# Stepwise substitutions in a minibinder against a BlaI/MecI/CopY family transcriptional regulator

The target is a BlaI/MecI/CopY family transcriptional regulator from Neglectibacter timonensis; the sequence shown may be one domain of it.

Target sequence: MIEKRSVPPCSLFLLYGVRMIPLGLGNGGCAAGICRKHGCTKQALRPEGVISSVKRPYFKLTKSEMEIMDLLWKEKRPLCRSEIIALSPDRSWKAGSIHILLNSMLEKGAVQVAGFVQSTKNYARTFLPELTLEEYAVMQIQGTRGLDGCRLVGLTAALIGEIDDRETLERLEQAIQEKKQQLS

Starting binder, a 72-residue minibinder: PSEEERRRELLDELEGQKDVAKDMLPYMSPATRREVLRQIRLFDAETDLDRKKEIMDRINGLSNPVIPRVLQ

This is the structural model for those sequences.
Amino acid sequence: MIEKRSVPPCSLFLLYGVRMIPLGLGNGGCAAGICRKHGCTKQALRPEGVISSVKRPYFKLTKSEMEIMDLLWKEKRPLCRSEIIALSPDRSWKAGSIHILLNSMLEKGAVQVAGFVQSTKNYARTFLPELTLEEYAVMQIQGTRGLDGCRLVGLTAALIGEIDDRETLERLEQAIQEKKQQLS
Amino acid sequence: PSEEERRRELLDELEGQKDVAKDMLPYMSPATRREVLRQIRLFDAETDLDRKKEIMDRINGLSNPVIPRVLQ
């Protein structure tokens, strides 16, 4: 529940959500404060490297959808349909398929409508990822059943073995300590 | 670009405009919302691309003024 005195009303927050974090959630595109429908996307505001604790239904992206996701992850800003086409010169998919591809990705929960931009006289949706590359990778490894603790340790150790940079290892150690404190 | 390719690109653009109009439905007056929904049904049933464009121009005329108010 949103506290009225320190937070704008739900309707006003919804408008701010559209302006600040391009709104695209079909479920009540609210900023986080609307009752059960606090719609701000978690992707747009998470620090780099932080994996959301929100459980998502499993999905798998097709080759074409993955190409679009890779672009969205690389650009790190809302993109409209025409920008996605223009920024994908080596795409394997036809420009006339973008509407179907984006709608499939919306239905899967891979992307969100982040807002609207005016190109000429009309408006177009813009899109952001709903999950990070890291979150998608973990989802694929876990599959629908997840991994037990022993296999999670083994996977994590293998990934750590690929790191040649002390600073990255120190950042990982910090993340582990923070997570342990959250669990205590 | 081929005539078929140009037509497919136009249809994709029109479908995108329909999606935006549908996003704006909650912010329209009840009378405007009913008319936009009626026009969307006509758009979906229409097979001629030029007629689809005419229908979408009517939808955009009703929907586009709403968008700046939502963004503010």

Every structure and outcome below was computed by a prediction model, and none was measured in an assay.

Step 1. K53R + N60F + N64E, all in the binder's helix 3, were made on the starting design, the first current lead. Lys53 had no steady target contact. Asn60 hydrogen-bonded to target Asn122, while Asn64 hydrogen-bonded to Asn122 and the backbone of Lys121 and packed against Tyr123. The variant scored far below the lead in the prediction, with no reliable placement on the target. Phe60 cannot replace an amide's side-chain hydrogen bonds, which may have contributed, but the three changes cannot be separated.

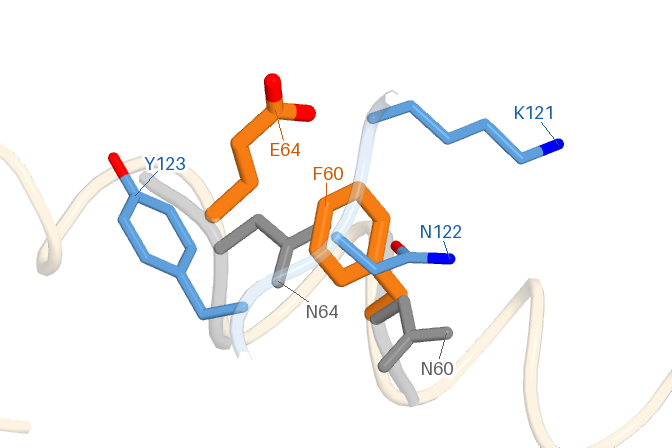
N60F and N64E laid onto the earlier design's pose, near target Lys121, Asn122 and Tyr123, with old side chains gray, new ones orange and target residues blue. The close-ups each come from a single predicted structure, whose polar contacts are dashed; the discussion ignores those that don't recur across predictions.

Step 2. Q17E + V20P + Y27D all fell in the binder's helix 1. Val20 packed on target Phe116, Tyr123 and Ala124; Gln17 only grazed Asn122, and Tyr27 only grazed Leu14 and Leu23. The triple variant was predicted to impair binding severely, and the model could not place it with confidence. Proline fits poorly inside a helix, so V20P is a plausible contributor, though nothing here isolates it.

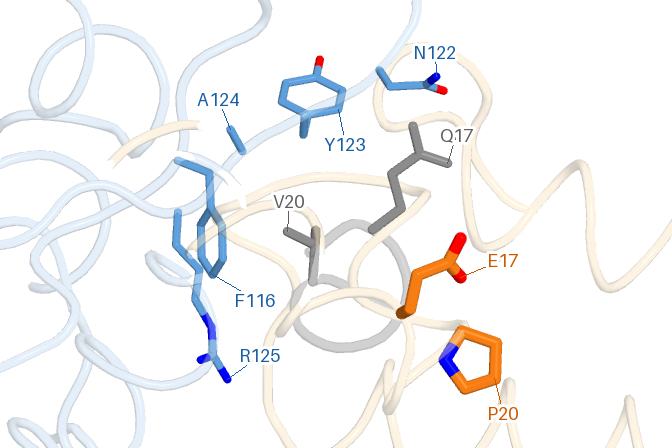
Q17E and V20P laid onto the earlier design's pose, near target Phe116, Asn122, Tyr123, Ala124 and Arg125.

Step 3. D12Q was a lone substitution in helix 1. Asp12 formed a salt bridge with target Arg81, hydrogen-bonded to the backbone of His99 and packed against His99. The variant came out behind the current lead in the prediction, and its pose was too uncertain to read new contacts from. Glutamine is polar but uncharged, so the likely cost was the salt bridge to Arg81.

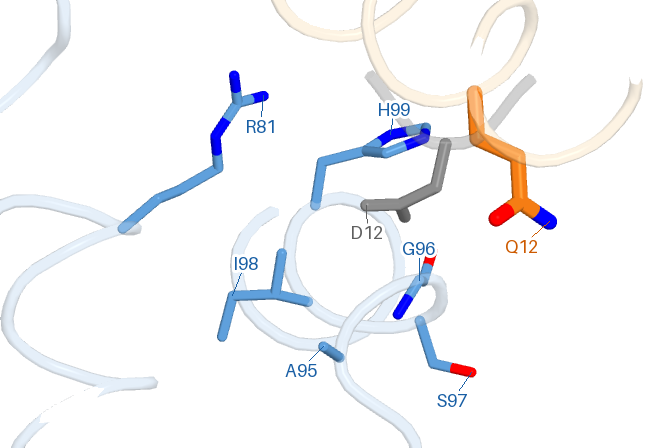
D12Q near target Arg81 and the helical stretch from Ala95 to His99.

Step 4. E15Q + D19A + N64K changed two helix 1 residues and one in helix 3. Glu15 packed on target His99. Asp19 hydrogen-bonded to His99 and made a salt bridge with Arg125. Asn64 held Asn122, the Lys121 backbone and Tyr123. Together they were expected to make a much weaker binder, with no dependable pose. Alanine cannot form a salt bridge with Arg125, which probably hurt, but the blame may be shared.

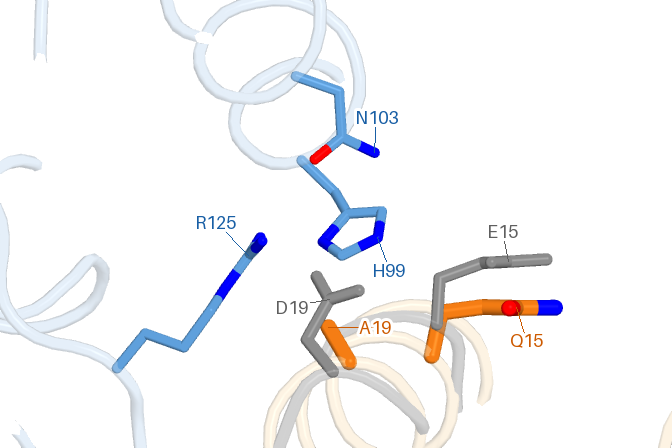
E15Q and D19A near target His99, Asn103 and Arg125.

Step 5. N64F + L71F put two aromatic rings on helix 3. Asn64 had the hydrogen bonds and Tyr123 packing already described, while Leu71 lightly touched target Phe116 and Tyr123. The pair scored below the current lead in the prediction, and the model gave no trustworthy arrangement. Phenylalanine cannot supply asparagine's side-chain hydrogen bonds, a possible reason, but L71F was also present.

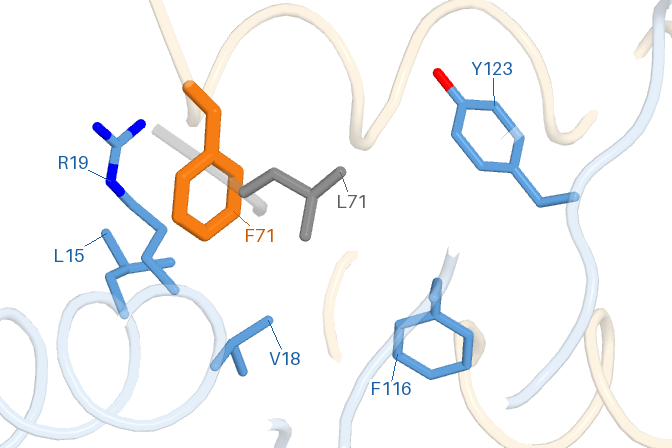
L71F laid onto the earlier design's pose, near target Leu15, Val18, Arg19, Phe116 and Tyr123.

Step 6. E15R reversed the charge at a helix 1 position where Glu15 packed on target His99. On its own, this substitution was predicted to impair binding by a large margin. The binder could not be placed reliably, so no new contact can be described. The longer, positively charged side chain probably suits this surface, which also contains Arg81 and Arg125, less well.

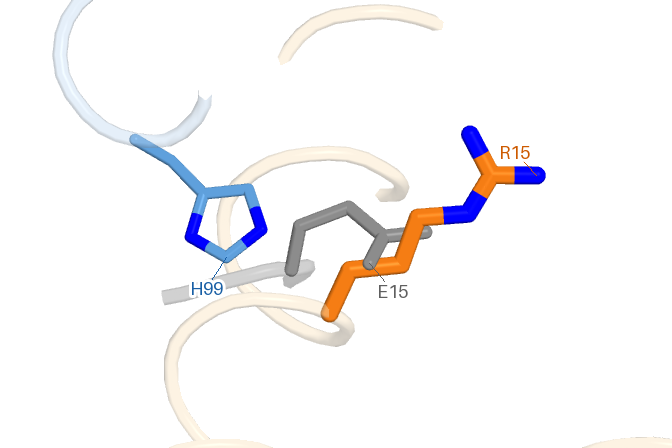
E15R near target His99.

Step 7. G16K + D23T + N64G combined two helix 1 changes with one in helix 3. Gly16 sat lightly against target His99. Asp23 packed on Phe116 and made a salt bridge with Arg125, and Asn64 had its usual contacts with Lys121, Asn122 and Tyr123. The variant was expected to be a weaker binder, again without a settled pose. Threonine has no charge to pair with Arg125, and glycine has no side chain to replace asparagine's; either loss could have mattered.

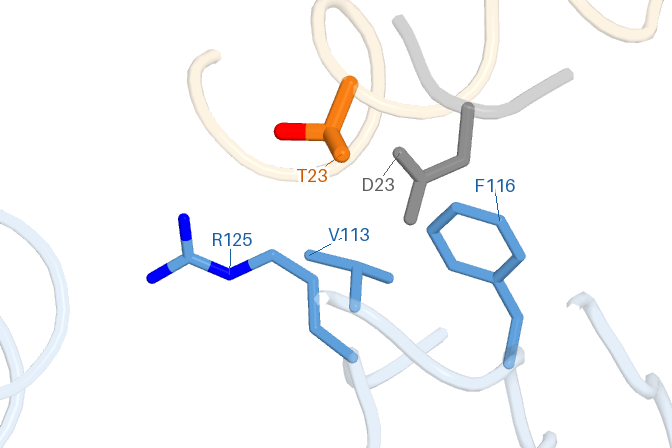
D23T near target Val113, Phe116 and Arg125.

Step 8. E13Q + P30G altered helix 1 and helix 2. Glu13 only brushed target Arg81, and Pro30 had no steady target contact. This pair came out far ahead in the prediction and became the current lead. Gln13 still only brushed Arg81, and Gly30 still had no steady contact, while the unchanged Glu9 now packed on Ala95. These small differences do not explain so large a gain, and the two substitutions were never separated.

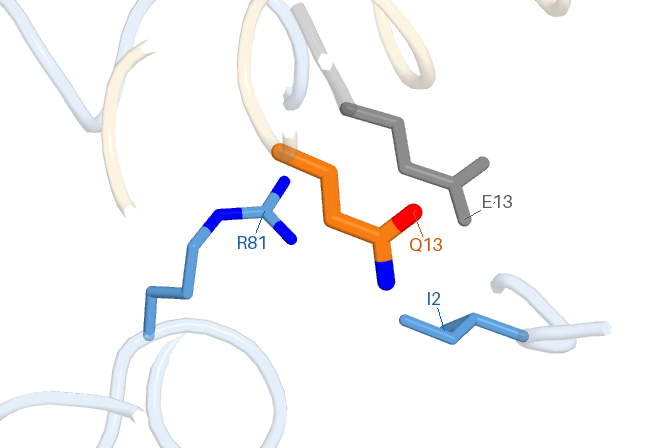
E13Q near target Ile2 and Arg81.

Step 9. D12E + G16A + D23N were made on that new lead, all in helix 1. Asp12 now packed on target Gly96 as well as His99, and kept its Arg81 salt bridge and its hydrogen bond to the His99 backbone. Gly16 brushed His99, and Asp23 paired with Arg125 and packed on Phe116. The variant scored far below the lead in the prediction, and its binding mode was unresolved. Asparagine lacks the charge that Asp23 offered Arg125, while Glu12 keeps its charge but is longer; the result cannot be assigned to either.

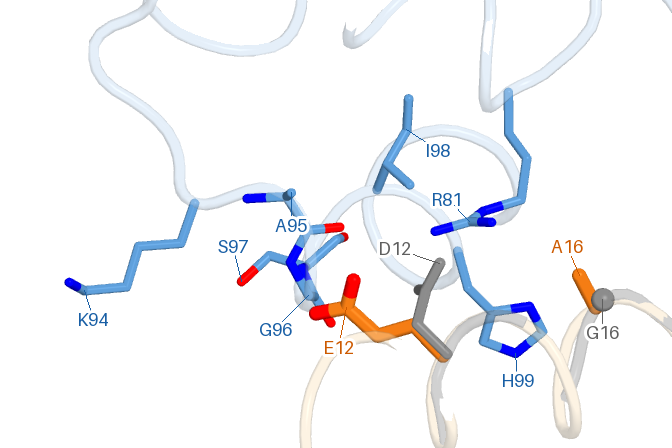
D12E and G16A laid onto the earlier design's pose, near target Arg81 and the stretch from Lys94 to His99.

Step 10. D12S tested position 12 alone, where Asp12 held Arg81, Gly96 and His99 of the target. It was predicted to impair binding greatly, and no firm pose emerged. Serine is small and uncharged, so it cannot make the salt bridge to Arg81, the likeliest reason for the drop.

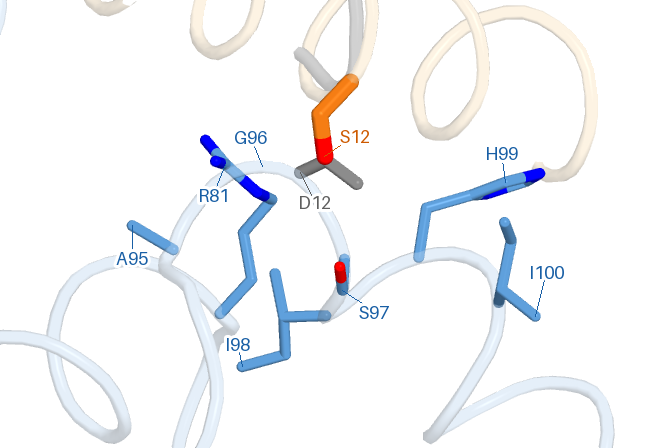
D12S laid onto the earlier design's pose, near target Arg81 and the stretch from Ala95 to Ile100.

Step 11. L71F returned, this time alone. Leu71, near the end of helix 3, lightly touched target Val18, Arg19, Phe116 and Tyr123. The variant was expected to be a weaker binder than the current lead. Phe71 packed on Phe13, Arg19, Met20 and Ile21, but the whole pose shifted and Glu9 lost its packing on Ala95. The bulkier ring probably could not be accommodated without that shift.

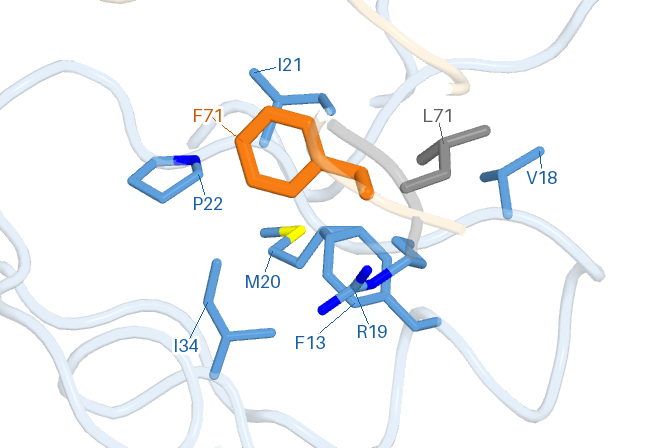
L71F near target Phe13, Val18, Arg19, Met20, Ile21, Pro22 and Ile34.

Step 12. P68D changed a helix 3 residue that only grazed target Tyr123. By itself it was predicted to improve binding, and it was carried forward as the current lead. Asp68 hydrogen-bonded to Tyr123, and the neighboring Leu71 now packed on the same residue. Proline's side chain cannot hydrogen-bond and aspartate's can, which probably accounts for at least part of the gain.

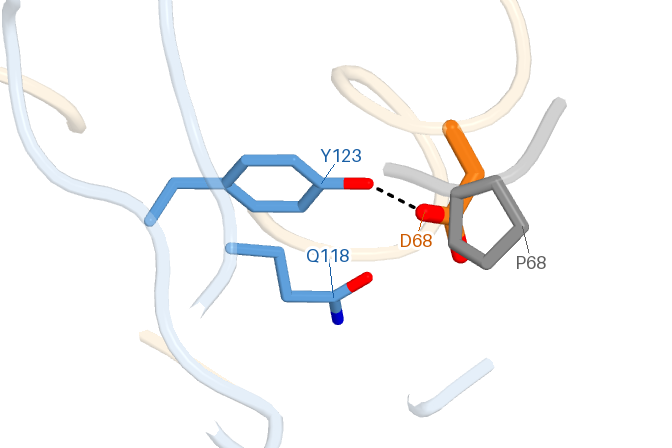
P68D near target Gln118 and Tyr123.

Step 13. R8E + G16A + M24F were all in helix 1. Arg8 lay close to target Lys94, like charge facing like charge. Gly16 brushed His99, and Met24 packed on Phe116. The triple variant scored above the lead in the prediction and replaced it. Glu8 formed a salt bridge with Lys94, Ala16 lightly touched Arg81 and His99, Phe24 kept the packing on Phe116, and Gln13 now packed on Arg81. Swapping repulsion for attraction at position 8 is a likely contributor, but the three were not tested apart.

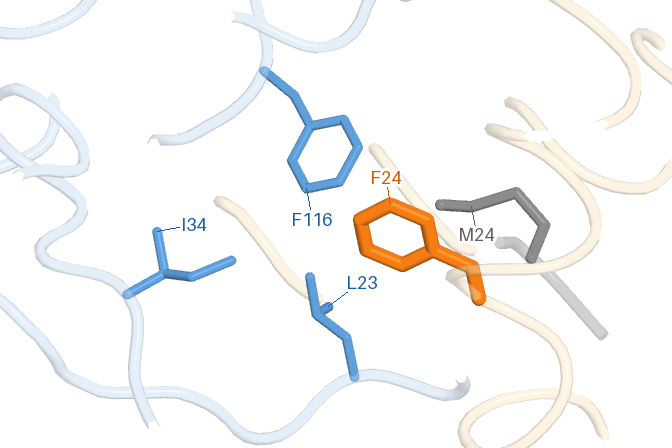
M24F near target Leu23, Ile34 and Phe116.

Step 14. E15R + A16D + F24K were tried on the updated lead. Glu15 packed on target His99, Ala16 brushed Arg81 and His99, and Phe24 packed on Phe116. The result came out far behind in the prediction. Asp16 gained a salt bridge with Arg125 and Arg15 still packed on His99, as Lys24 did on Phe116. However, the pose shifted, and the Glu8–Lys94 and Asp23–Arg125 salt bridges were lost. Those lost charge pairs may outweigh the new one; no single substitution can be blamed.

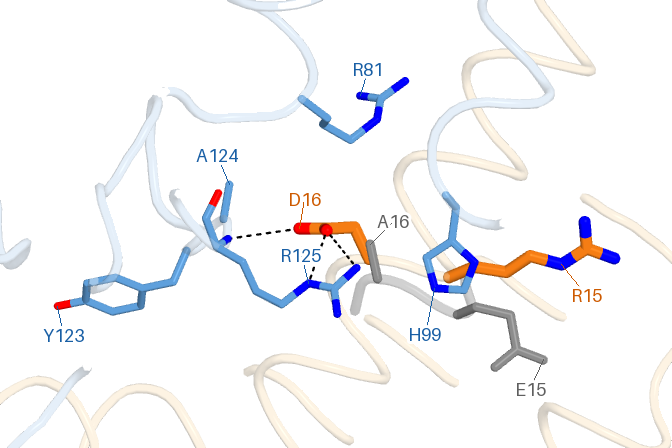
E15R and A16D near target Arg81, His99, Tyr123, Ala124 and Arg125.

Step 15. A16R replaced a small helix 1 residue that lightly touched target Arg81 and His99. This single change was expected to make a much weaker binder. Arg16 packed against Arg81 despite the matching charge. Glu9 turned to a salt bridge with Arg81, giving up Ala95, and the Glu8–Lys94 bridge disappeared. Repulsion between the two arginines is the probable cause.

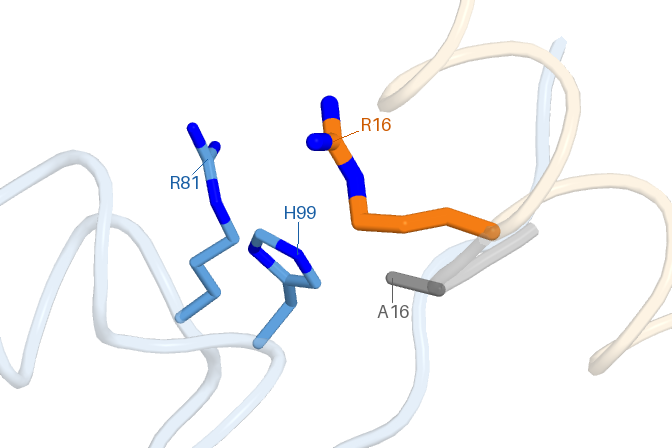
A16R near target Arg81 and His99.

Step 16. D12R reversed the charge at position 12. In the current lead, Asp12 made a salt bridge with target Arg81, packed on Gly96 and His99, and hydrogen-bonded to the backbones of Ile98 and His99. The variant scored far below the lead in the prediction. Arg12 still packed on Gly96 but sat near Arg81 with the same charge. Glu9 picked up a salt bridge with Arg81, while Glu8 lost Lys94. An attraction had apparently become a repulsion.

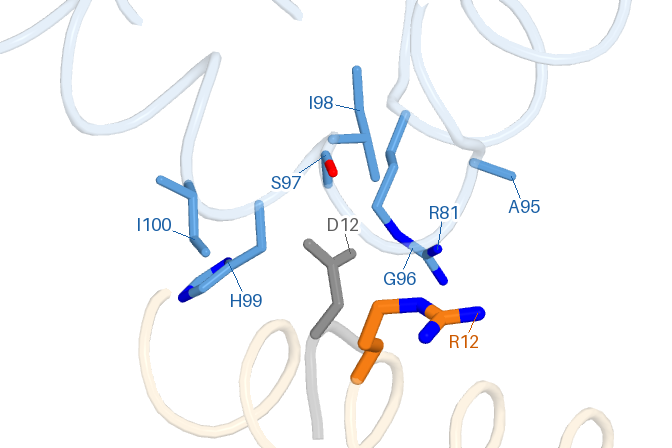
D12R near target Arg81 and the stretch from Ala95 to Ile100.

Step 17. P26V changed a residue at the far end of helix 1 that packed on target Gly24. The prediction was essentially level with the current lead, which stayed in place. Val26 packed on Gly24 as Pro26 had, so one modest nonpolar side chain seems to have stood in for another.

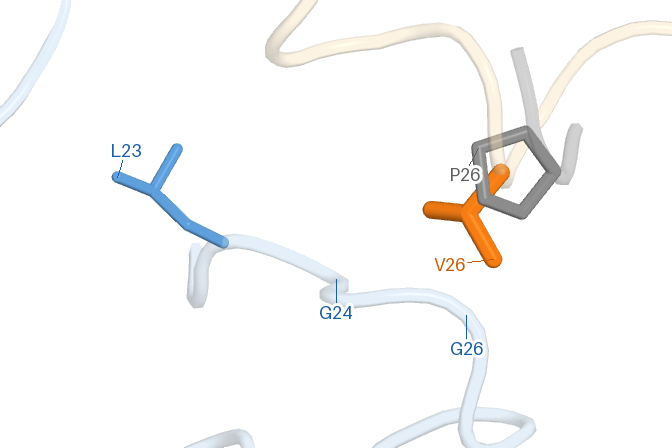
P26V near target Leu23, Gly24 and Gly26.

Step 18. A16Y + Y27I + N60H spanned helices 1 and 3. Ala16 brushed target Arg81 and His99, Tyr27 packed on Pro22 and hydrogen-bonded to its backbone, and Asn60 packed on Asn122. The trio was predicted to impair binding. Tyr16 gained contacts with Arg81, His99 and Arg125, and His60 hydrogen-bonded to Asn122. Ile27, however, had no steady contact, and Glu15 lost its packing on His99. Isoleucine cannot make tyrosine's side-chain hydrogen bond, a possible part of the cost.

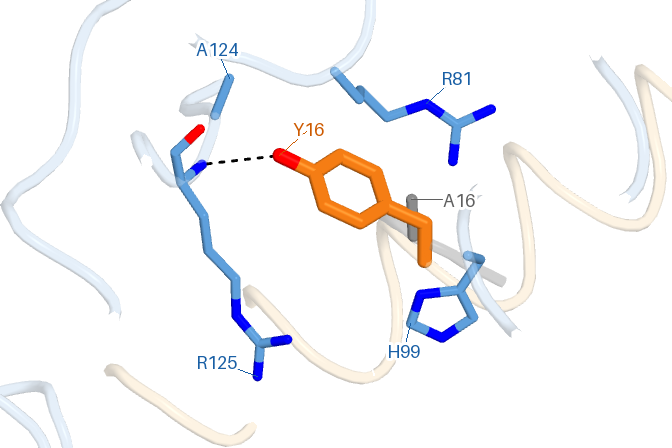
A16Y near target Arg81, His99, Ala124 and Arg125.

The best design overall was the lead set in step 13, carrying R8E, E13Q, G16A, M24F, P30G and P68D. It is predicted to bind far better than the starting design.

Final binder sequence: PSEEERREELLDQLEAQKDVAKDFLPYMSGATRREVLRQIRLFDAETDLDRKKEIMDRINGLSNPVIDRVLQ

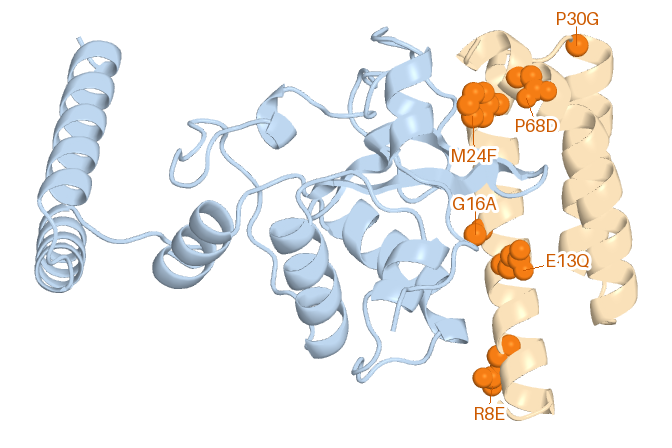
The whole final complex, with the target pale blue, the binder pale orange, and the side chains that differ from the start shown as orange spheres.

What the predictions favor for this target is a negatively charged helix 1 facing its basic residues. Position 12 is the clearest case: Asp12 serves Arg81 and the nearby helix backbone, and glutamine, serine and arginine each lost ground alone. Glutamate failed only in company, so its own effect is unknown. Keep Glu15 against His99, since arginine alone was costly. Asp19 and Asp23 both pair with Arg125, and every set that replaced either one fell behind, though never in isolation. Glu8 opposite Lys94 looks favorable, with the same caution.

Position 16 should stay small: arginine alone did badly, and the sets with lysine, aspartate or tyrosine also lost. Near Phe116, keep Val20 and an aromatic or other nonpolar residue at position 24. On helix 3, retain Asn64 for Lys121, Asn122 and Tyr123, as every set that changed it lost. Asp68 suits Tyr123, and Leu71 is preferred to the larger phenylalanine. Position 26 tolerates proline or valine.

Above all, avoid placing positive charge near Arg81, and be wary of trading hydrogen-bonding side chains for greasy ones beside Asn122. New contacts alone are not a reliable guide, since several variants gained some and still fell behind.